# Minibinder design against ferrous iron transport protein A

The target is ferrous iron transport protein A from Saprospirales.

Target sequence: MNTLTTTTAFKGVVSSTPPNNIISHFTNDQVAGKLMSMGVLPGSRIELIRKAPLGGGWYVRVDRQIIALRKEELDCIVTQKW

Starting binder: SPELEMVRKIIVNVIVRRASPNPSREELLEIAVDAATKVLRWASVNGIEVSKEDAREIVRMIRREQKRLLGRYSKYLIEESDVEEILRRAEKLQ

Modelled complex:
């Protein structure tokens, strides 16, 4: 089980095409409700873009939109390679 | 079952976020394809097998949730005849 902050590092799998990170579940129900209302859903594709300045969290792409997530929110997202 | 409850949550959240008060037929189809795509990806990454008939029932669940959430206001609903097209489009987006 991986989170984005643990890099969702490839679990030793070597592929000719990079896998996508698909959200499998969340580790905190209160955070999950907020994330889902923002369009951060199980089954969504998520990519880390970059860290926001001054401790502002992270910019991520969820499907086709860019969302700013706080570290505590990002840490609750579990992904799997597609 | 916990799996079906998650399917319903994904479906509801896609509909609520995307539907306008009076969605067009094409808008409803696009929403259904998006919901189906996310459910199928979610199932795959969680090791949940989805037969062809399960996939059809998922689209029927989307239709039921659209009716429940939008039926007071929406002029259109997706129809049974749309099920295979929605799945074909969702499968293409995998």
């Amino acid at each position: 089980m991986n989170t984005l902050t643990t890099t969702t590092a490839f679990k030793g799998v070597v592929s000719s095409t990079p896998p996508n990170n698909i959200i499998s579940h969340f580790t905190n129900d209160q955070v999950a409700g907020k994330l889902m209302s923002m369009g951060v859903l199980p089954g969504s594709r998520i990519e880390l873009i970059r860290k926001a300045p001054l401790g502002g969290g992270w910019y991520v792409r969820v499907d086709r939109q860019i969302i700013a997530l706080r570290k505590e929110e990002l840490d609750c997202i579990v992904t799997q390679k597609w | 079952s916990p799996e079906l409850e998650m399917v319903r949550k994904i479906i509801v959240n896609v509909i609520v976020r995307r539907a306008s008060p009076n969605p067009s037929r094409e808008e409803l189809l696009e929403i259904a394809v998006d919901a189906a795509t996310k459910v199928l990806r979610w199932a795959s990454v969680n090791g949940i097998e989805v037969s062809k008939e399960d996939a059809r029932e998922i689209v029927r669940m989307i239709r039921r949730e659209q009716k429940r959430l939008l039926g007071r206001y929406s002029k259109y609903l997706i129809e049974e005849s749309d099920v295979e097209e929605i799945l074909r489009r969702a499968e293409k987006l995998q």

All structures and binding outcomes here are computer predictions, not measurements.

## Helices 1 and 2 around the target's Leu41 and Pro42

The first design makes the swap N13E in helix 1, where the binder's Asn13 rests against the target's Met36 and Leu41. In the model, this variant looks like a worse binder than the starting sequence, which remains the running best. Glu13 keeps both contacts, so the likely cost is placing a charge beside nonpolar side chains.

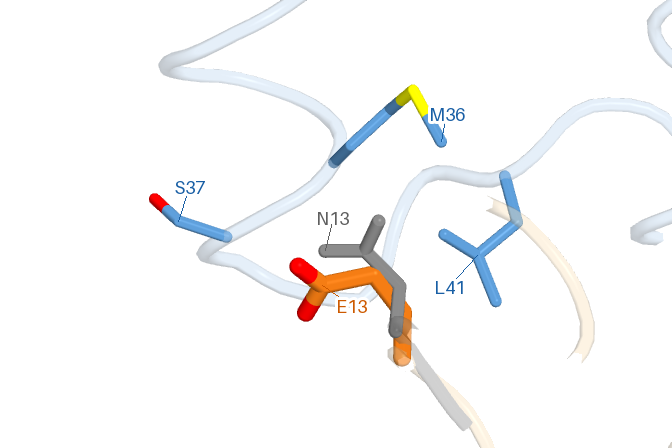
N13E, with the old side chain in gray, the new one in orange, and the target's Met36, Ser37 and Leu41 in blue. The close-ups each come from a single predicted structure, whose polar contacts are dashed; the text goes by what most predictions agree on, which may be fewer bonds.

K38N and W42L come together in helix 2. The binder's Lys38 lies along the target's Leu41, Gly43 and Ser44 and forms a salt bridge with Asp63, while its Trp42 touches the target's Pro42 and hydrogen-bonds to the Ser24 backbone. The sequence containing both swaps is predicted to bind far more loosely, and has no reliable placement on the target. Losing the charge pair, the aromatic ring or both could be responsible.

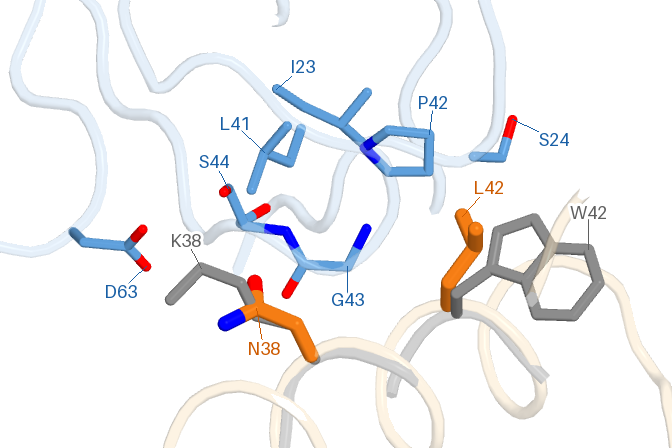
K38N and W42L laid onto the earlier pose, near the target's Ser24, Leu41, Pro42 and Asp63.

W42Y changes only the binder's Trp42, the partner of the target's Ser24 and Pro42. It is a predicted gain for binding and becomes the running best. Tyr42 stays against Pro42 without the backbone hydrogen bond. The binder's Met6 now reaches the target's Met36 and its Asn46 reaches Ser24, although its Arg41 loses a salt bridge to the target's Asp63. The smaller ring may let neighboring side chains settle closer.

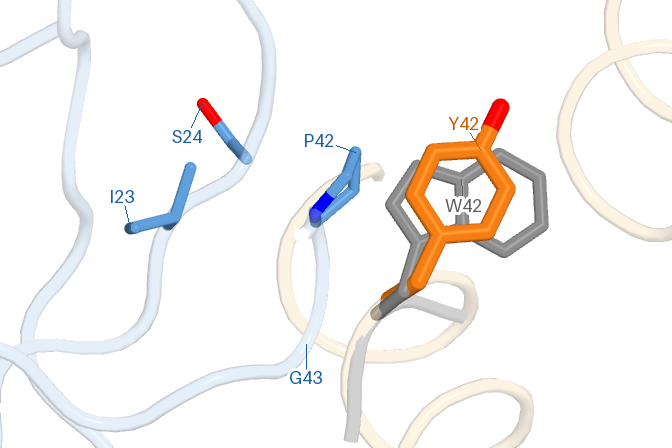
W42Y beside the target's Ile23, Ser24, Pro42 and Gly43.

M6K replaces the helix 1 methionine that lies against the target's Met36 and Pro42. For this variant, predicted affinity falls sharply relative to the running best. No dependable bound structure emerges, probably because lysine brings a charge into a hydrophobic contact.

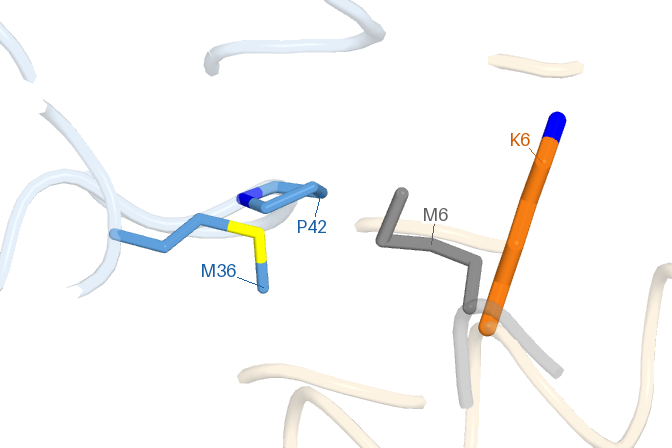
M6K beside the target's Met36 and Pro42.

## Helix 2 beside the target's Trp82

S44A removes the hydroxyl from the binder's Ser44, which touches the target's Trp82. Once it is introduced, the binder is expected to be neither tighter nor weaker, and the running best keeps serine. Ala44 has no lasting contact, and a backbone hydrogen bond between the binder's Gln94 and Trp82 disappears. Neither interaction seems to contribute much.

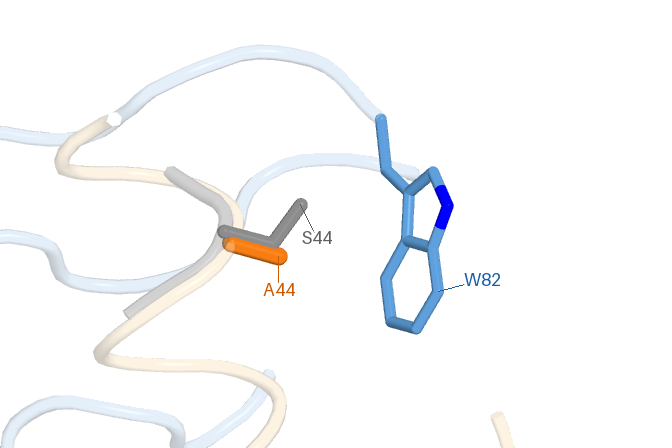
S44A beside the target's Trp82.

V45Y enlarges the binder's Val45, which nestles among the target's Ile22, Ser24, Gln80 and Trp82. The modelled variant looks like a much worse binder than the running best. Its position on the target is uncertain, but a space that suits valine plausibly cannot hold a tyrosine ring.

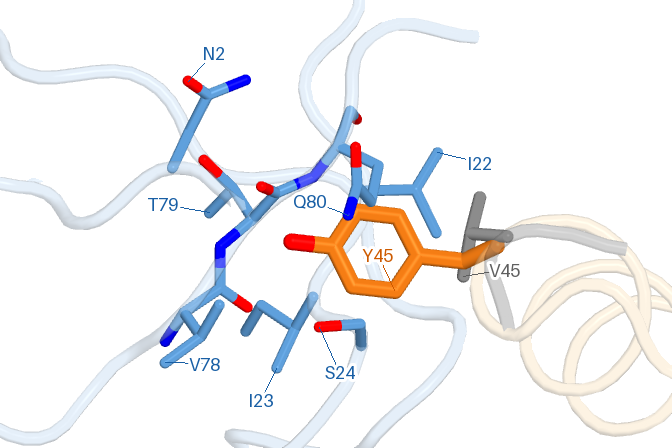
V45Y laid onto the earlier pose, with target residues including Ile22, Ser24 and Gln80.

## Facing the target's Met36 and Asp63

M6E puts an acid in place of the binder's Met6, next to the target's Met36 and Pro42. The sequence containing it is predicted to bind far more loosely, with no trustworthy pose. Both charges have now fared badly here, which suggests that the patch needs a nonpolar partner.

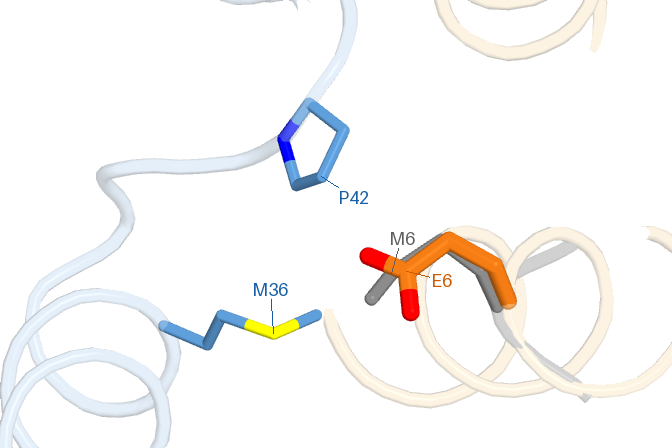
M6E beside the target's Met36 and Pro42.

K38R keeps the positive charge of the binder's Lys38, which runs past the target's Leu41, Gly43 and Ser44 to pair with Asp63. The swap is a large predicted loss for binding, and the complex is too uncertain to show new contacts. Charge alone appears insufficient: arginine's broad guanidinium group may not fit where the slimmer lysine does.

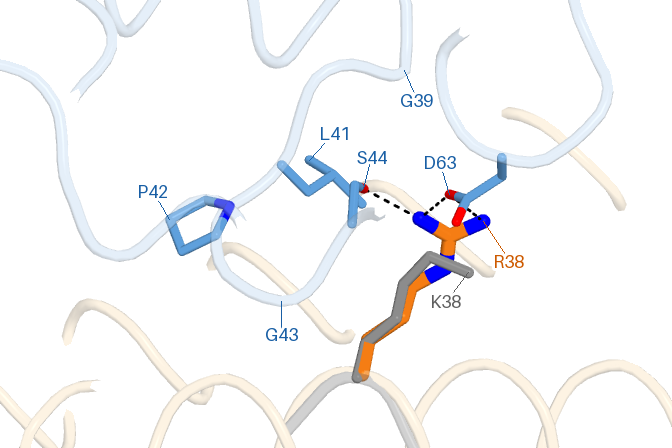
K38R near the target's Leu41, Gly43, Ser44 and Asp63.

N13K replaces the binder's Asn13, the neighbor of the target's Met36 and Leu41. Computed affinity falls relative to the running best. Lys13 holds on to Leu41 but loses Met36. As with glutamate, a charged side chain seems a poor match for this nonpolar surface.

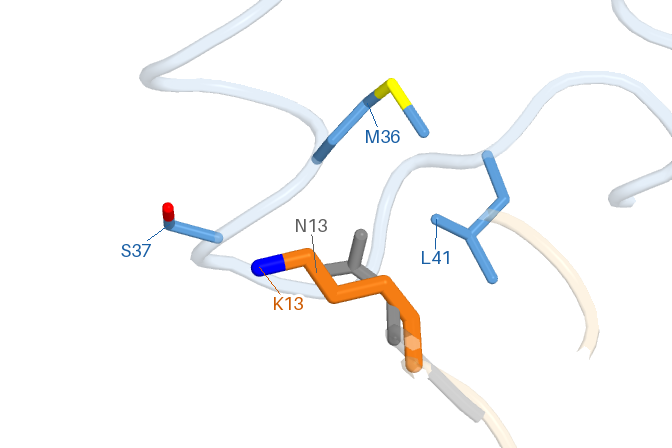
N13K beside the target's Met36, Ser37 and Leu41.

The next design combines M6I with K38R, altering the binder's Met6 against the target's Met36 and Pro42, and its Lys38 opposite the target's Asp63. Once both are introduced, the binder is predicted to be much weaker and cannot be placed reliably. K38R alone already causes a large loss, so this says little about isoleucine.

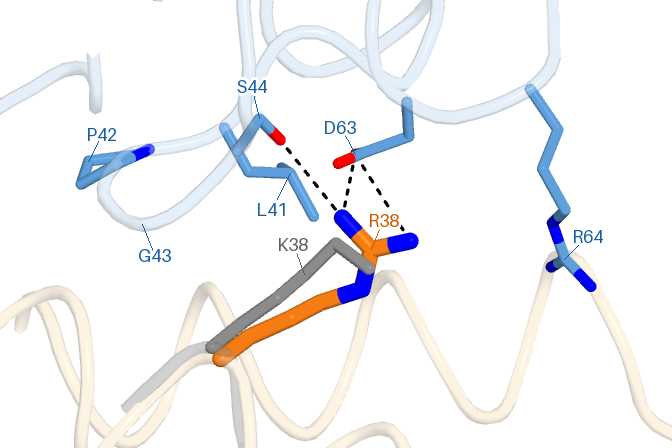
K38R in the paired design, near the target's Leu41, Ser44, Asp63 and Arg64.

## The target's Ser24 and Pro42

N46Q lengthens the binder's Asn46, a helix 2 residue that sits against the target's Ser24 and hydrogen-bonds to its backbone. In the prediction, the variant looks like a worse binder than the running best. Gln46 keeps the hydrogen bond but loses the packing, perhaps because its extra methylene spoils the close fit.

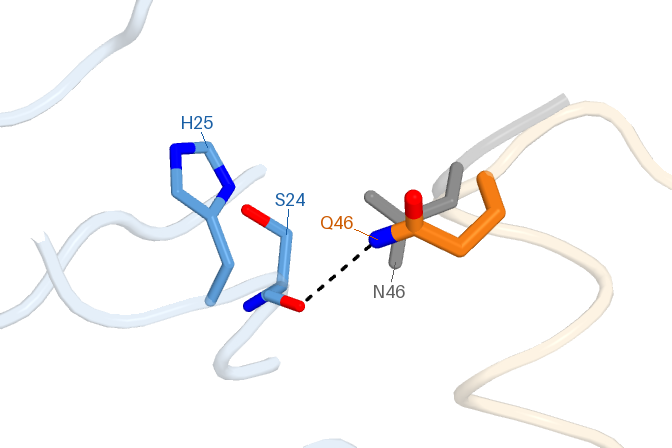
N46Q beside the target's Ser24 and His25.

I10W replaces the binder's Ile10, which leans on the target's Pro42 from helix 1. The sequence containing it is expected to bind far more loosely. No convincing pose results, and the likely reason is that an indole ring is too bulky to fit between the helix and the target's loop.

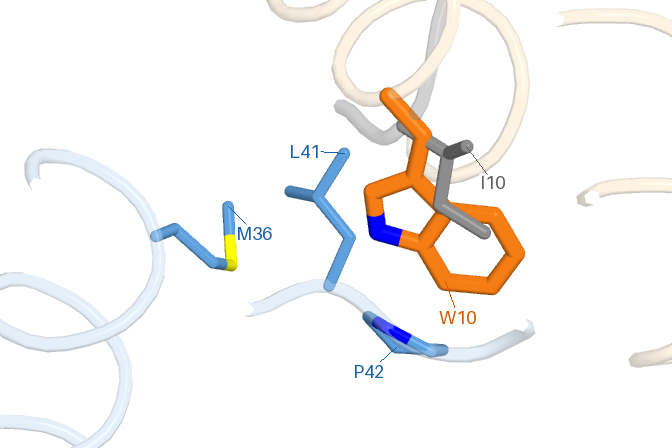
I10W near the target's Met36, Leu41 and Pro42.

M6L and L93G change the binder's Met6, against the target's Met36 and Pro42, and its Leu93 in helix 4, which only grazes the target's Arg45. The pair is a predicted loss for binding. Leu6 reaches only Pro42, Gly93 makes no stable contact, the binder shifts, and its Gln94 loses the backbone hydrogen bond to the target's Trp82. Leucine's shorter reach or glycine's tendency to loosen a helix could each explain this.

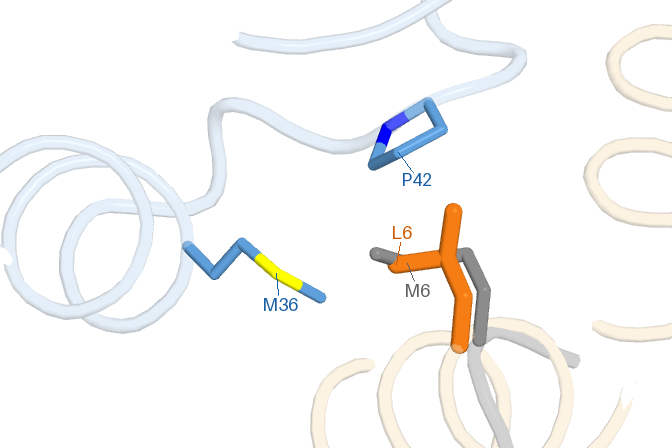
M6L beside the target's Met36 and Pro42.

## Binder positions outside the contact surface

R89L replaces the binder's Arg89, a helix 4 residue with no persistent target contact. For this variant, predicted affinity rises, and it becomes the running best, carrying W42Y and R89L. Leu89 does not engage the target either, so the contacts do not explain the gain.

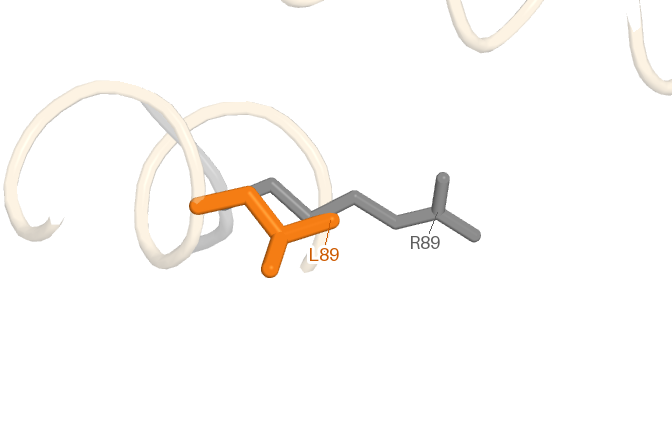
R89L, with the old binder laid onto the new pose and no target residue close enough to draw.

E49R and D54E alter the binder's Glu49, in a loop, and Asp54, in helix 3, neither of which is in regular contact with the target. Once they are introduced, the binder is predicted to be tighter, and both join the running best. The new residues also lack stable contacts. A change in overall charge or glutamate's greater helix preference might help, but neither swap can be credited alone.

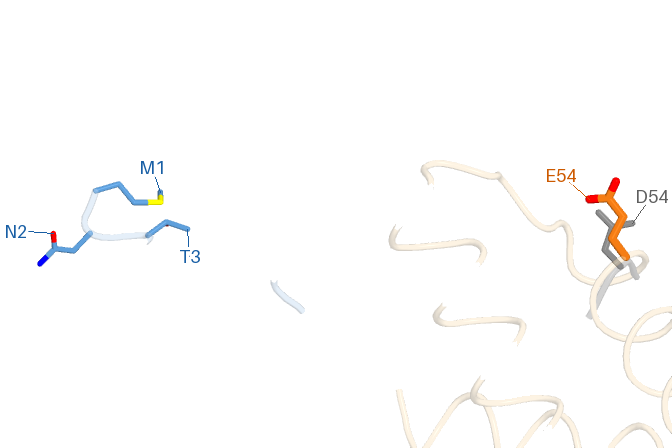
D54E near the target's Met1, Asn2 and Thr3.

## Helix 1 along the target's Met36 to Gly39

R17Q removes the charge of the binder's Arg17, which lies against the target's Met38 and Gly39 and hydrogen-bonds to Gln65 and the backbone of Ser37 and Met38. As modelled, the variant looks like neither a better nor a worse binder, and it is not carried forward. Gln17 instead bonds to the backbone of the target's Met36 and Ser37, which may compensate for the lost contacts.

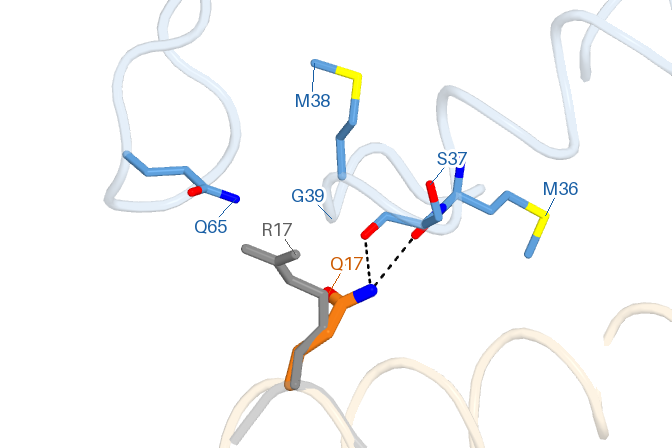
R17Q near the target's Met36, Ser37, Met38, Gly39 and Gln65.

N13Y puts a ring in place of the binder's Asn13, beside the target's Met36 and Leu41. The sequence containing it is predicted to bind about as tightly as the running best, which keeps asparagine. Tyr13 retains both contacts and adds the target's Ser37. There seems to be room here, so charge is a likelier cause than size for the losses with glutamate and lysine.

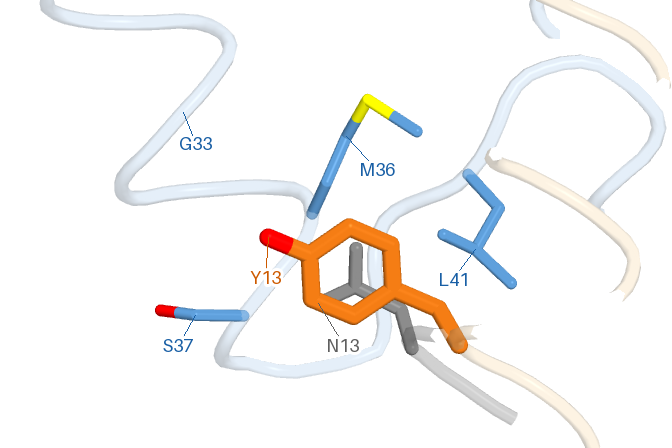
N13Y near the target's Gly33, Met36, Ser37 and Leu41.

M6F sets an aromatic residue where the binder's Met6 meets the target's Met36 and Pro42. It is a large predicted loss for binding. Phe6 touches the same partners, so the contacts alone give no explanation. A rigid ring may follow this surface less well than flexible methionine.

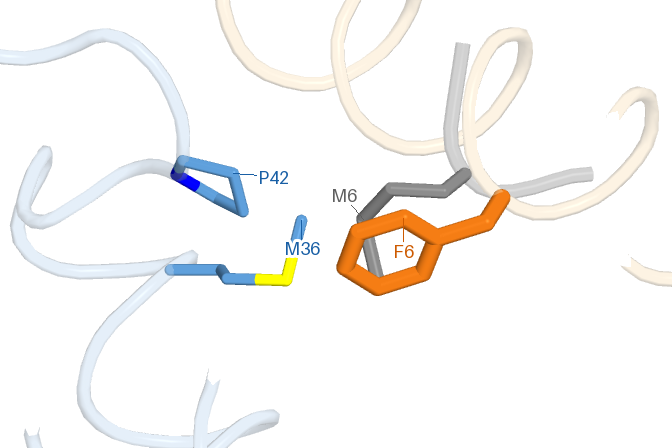
M6F beside the target's Met36 and Pro42.

## The whole interface

The best design overall carries W42Y, E49R, D54E and R89L. It is predicted to bind far better than the start, with a confidently modelled interface.

Final binder: SPELEMVRKIIVNVIVRRASPNPSREELLEIAVDAATKVLRYASVNGIRVSKEEAREIVRMIRREQKRLLGRYSKYLIEESDVEEILRLAEKLQ

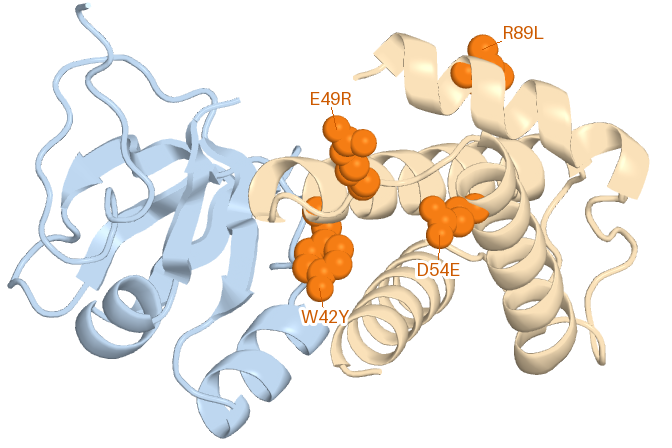
The final complex, with the target in pale blue, the binder in pale orange, and side chains that differ from the start as orange spheres.

The predictions favor a binder that covers the target's Met36, Leu41 and Pro42 with closely fitting, uncharged side chains. On helix 1, that means flexible methionine at position 6, compact isoleucine at 10 and a neutral residue such as asparagine or tyrosine at 13. Position 17 suits a hydrogen-bond donor, arginine or glutamine, that can reach the target's backbone.

On helix 2, they favor lysine at 38 to pair with the target's Asp63, tyrosine at 42 against Pro42, a small valine at 45 by Ile22 and Trp82, and asparagine at 46 against Ser24. The binder's Arg41 also contacts the target but is never varied, and position 44 accepts serine or alanine. Swaps outside the contact surface can help too, for reasons that remain unclear.

The predictions disfavor a charge at binder positions 6 or 13, aromatic bulk at 6, 10 or 45, and even the conservative enlargements to arginine at 38 and glutamine at 46.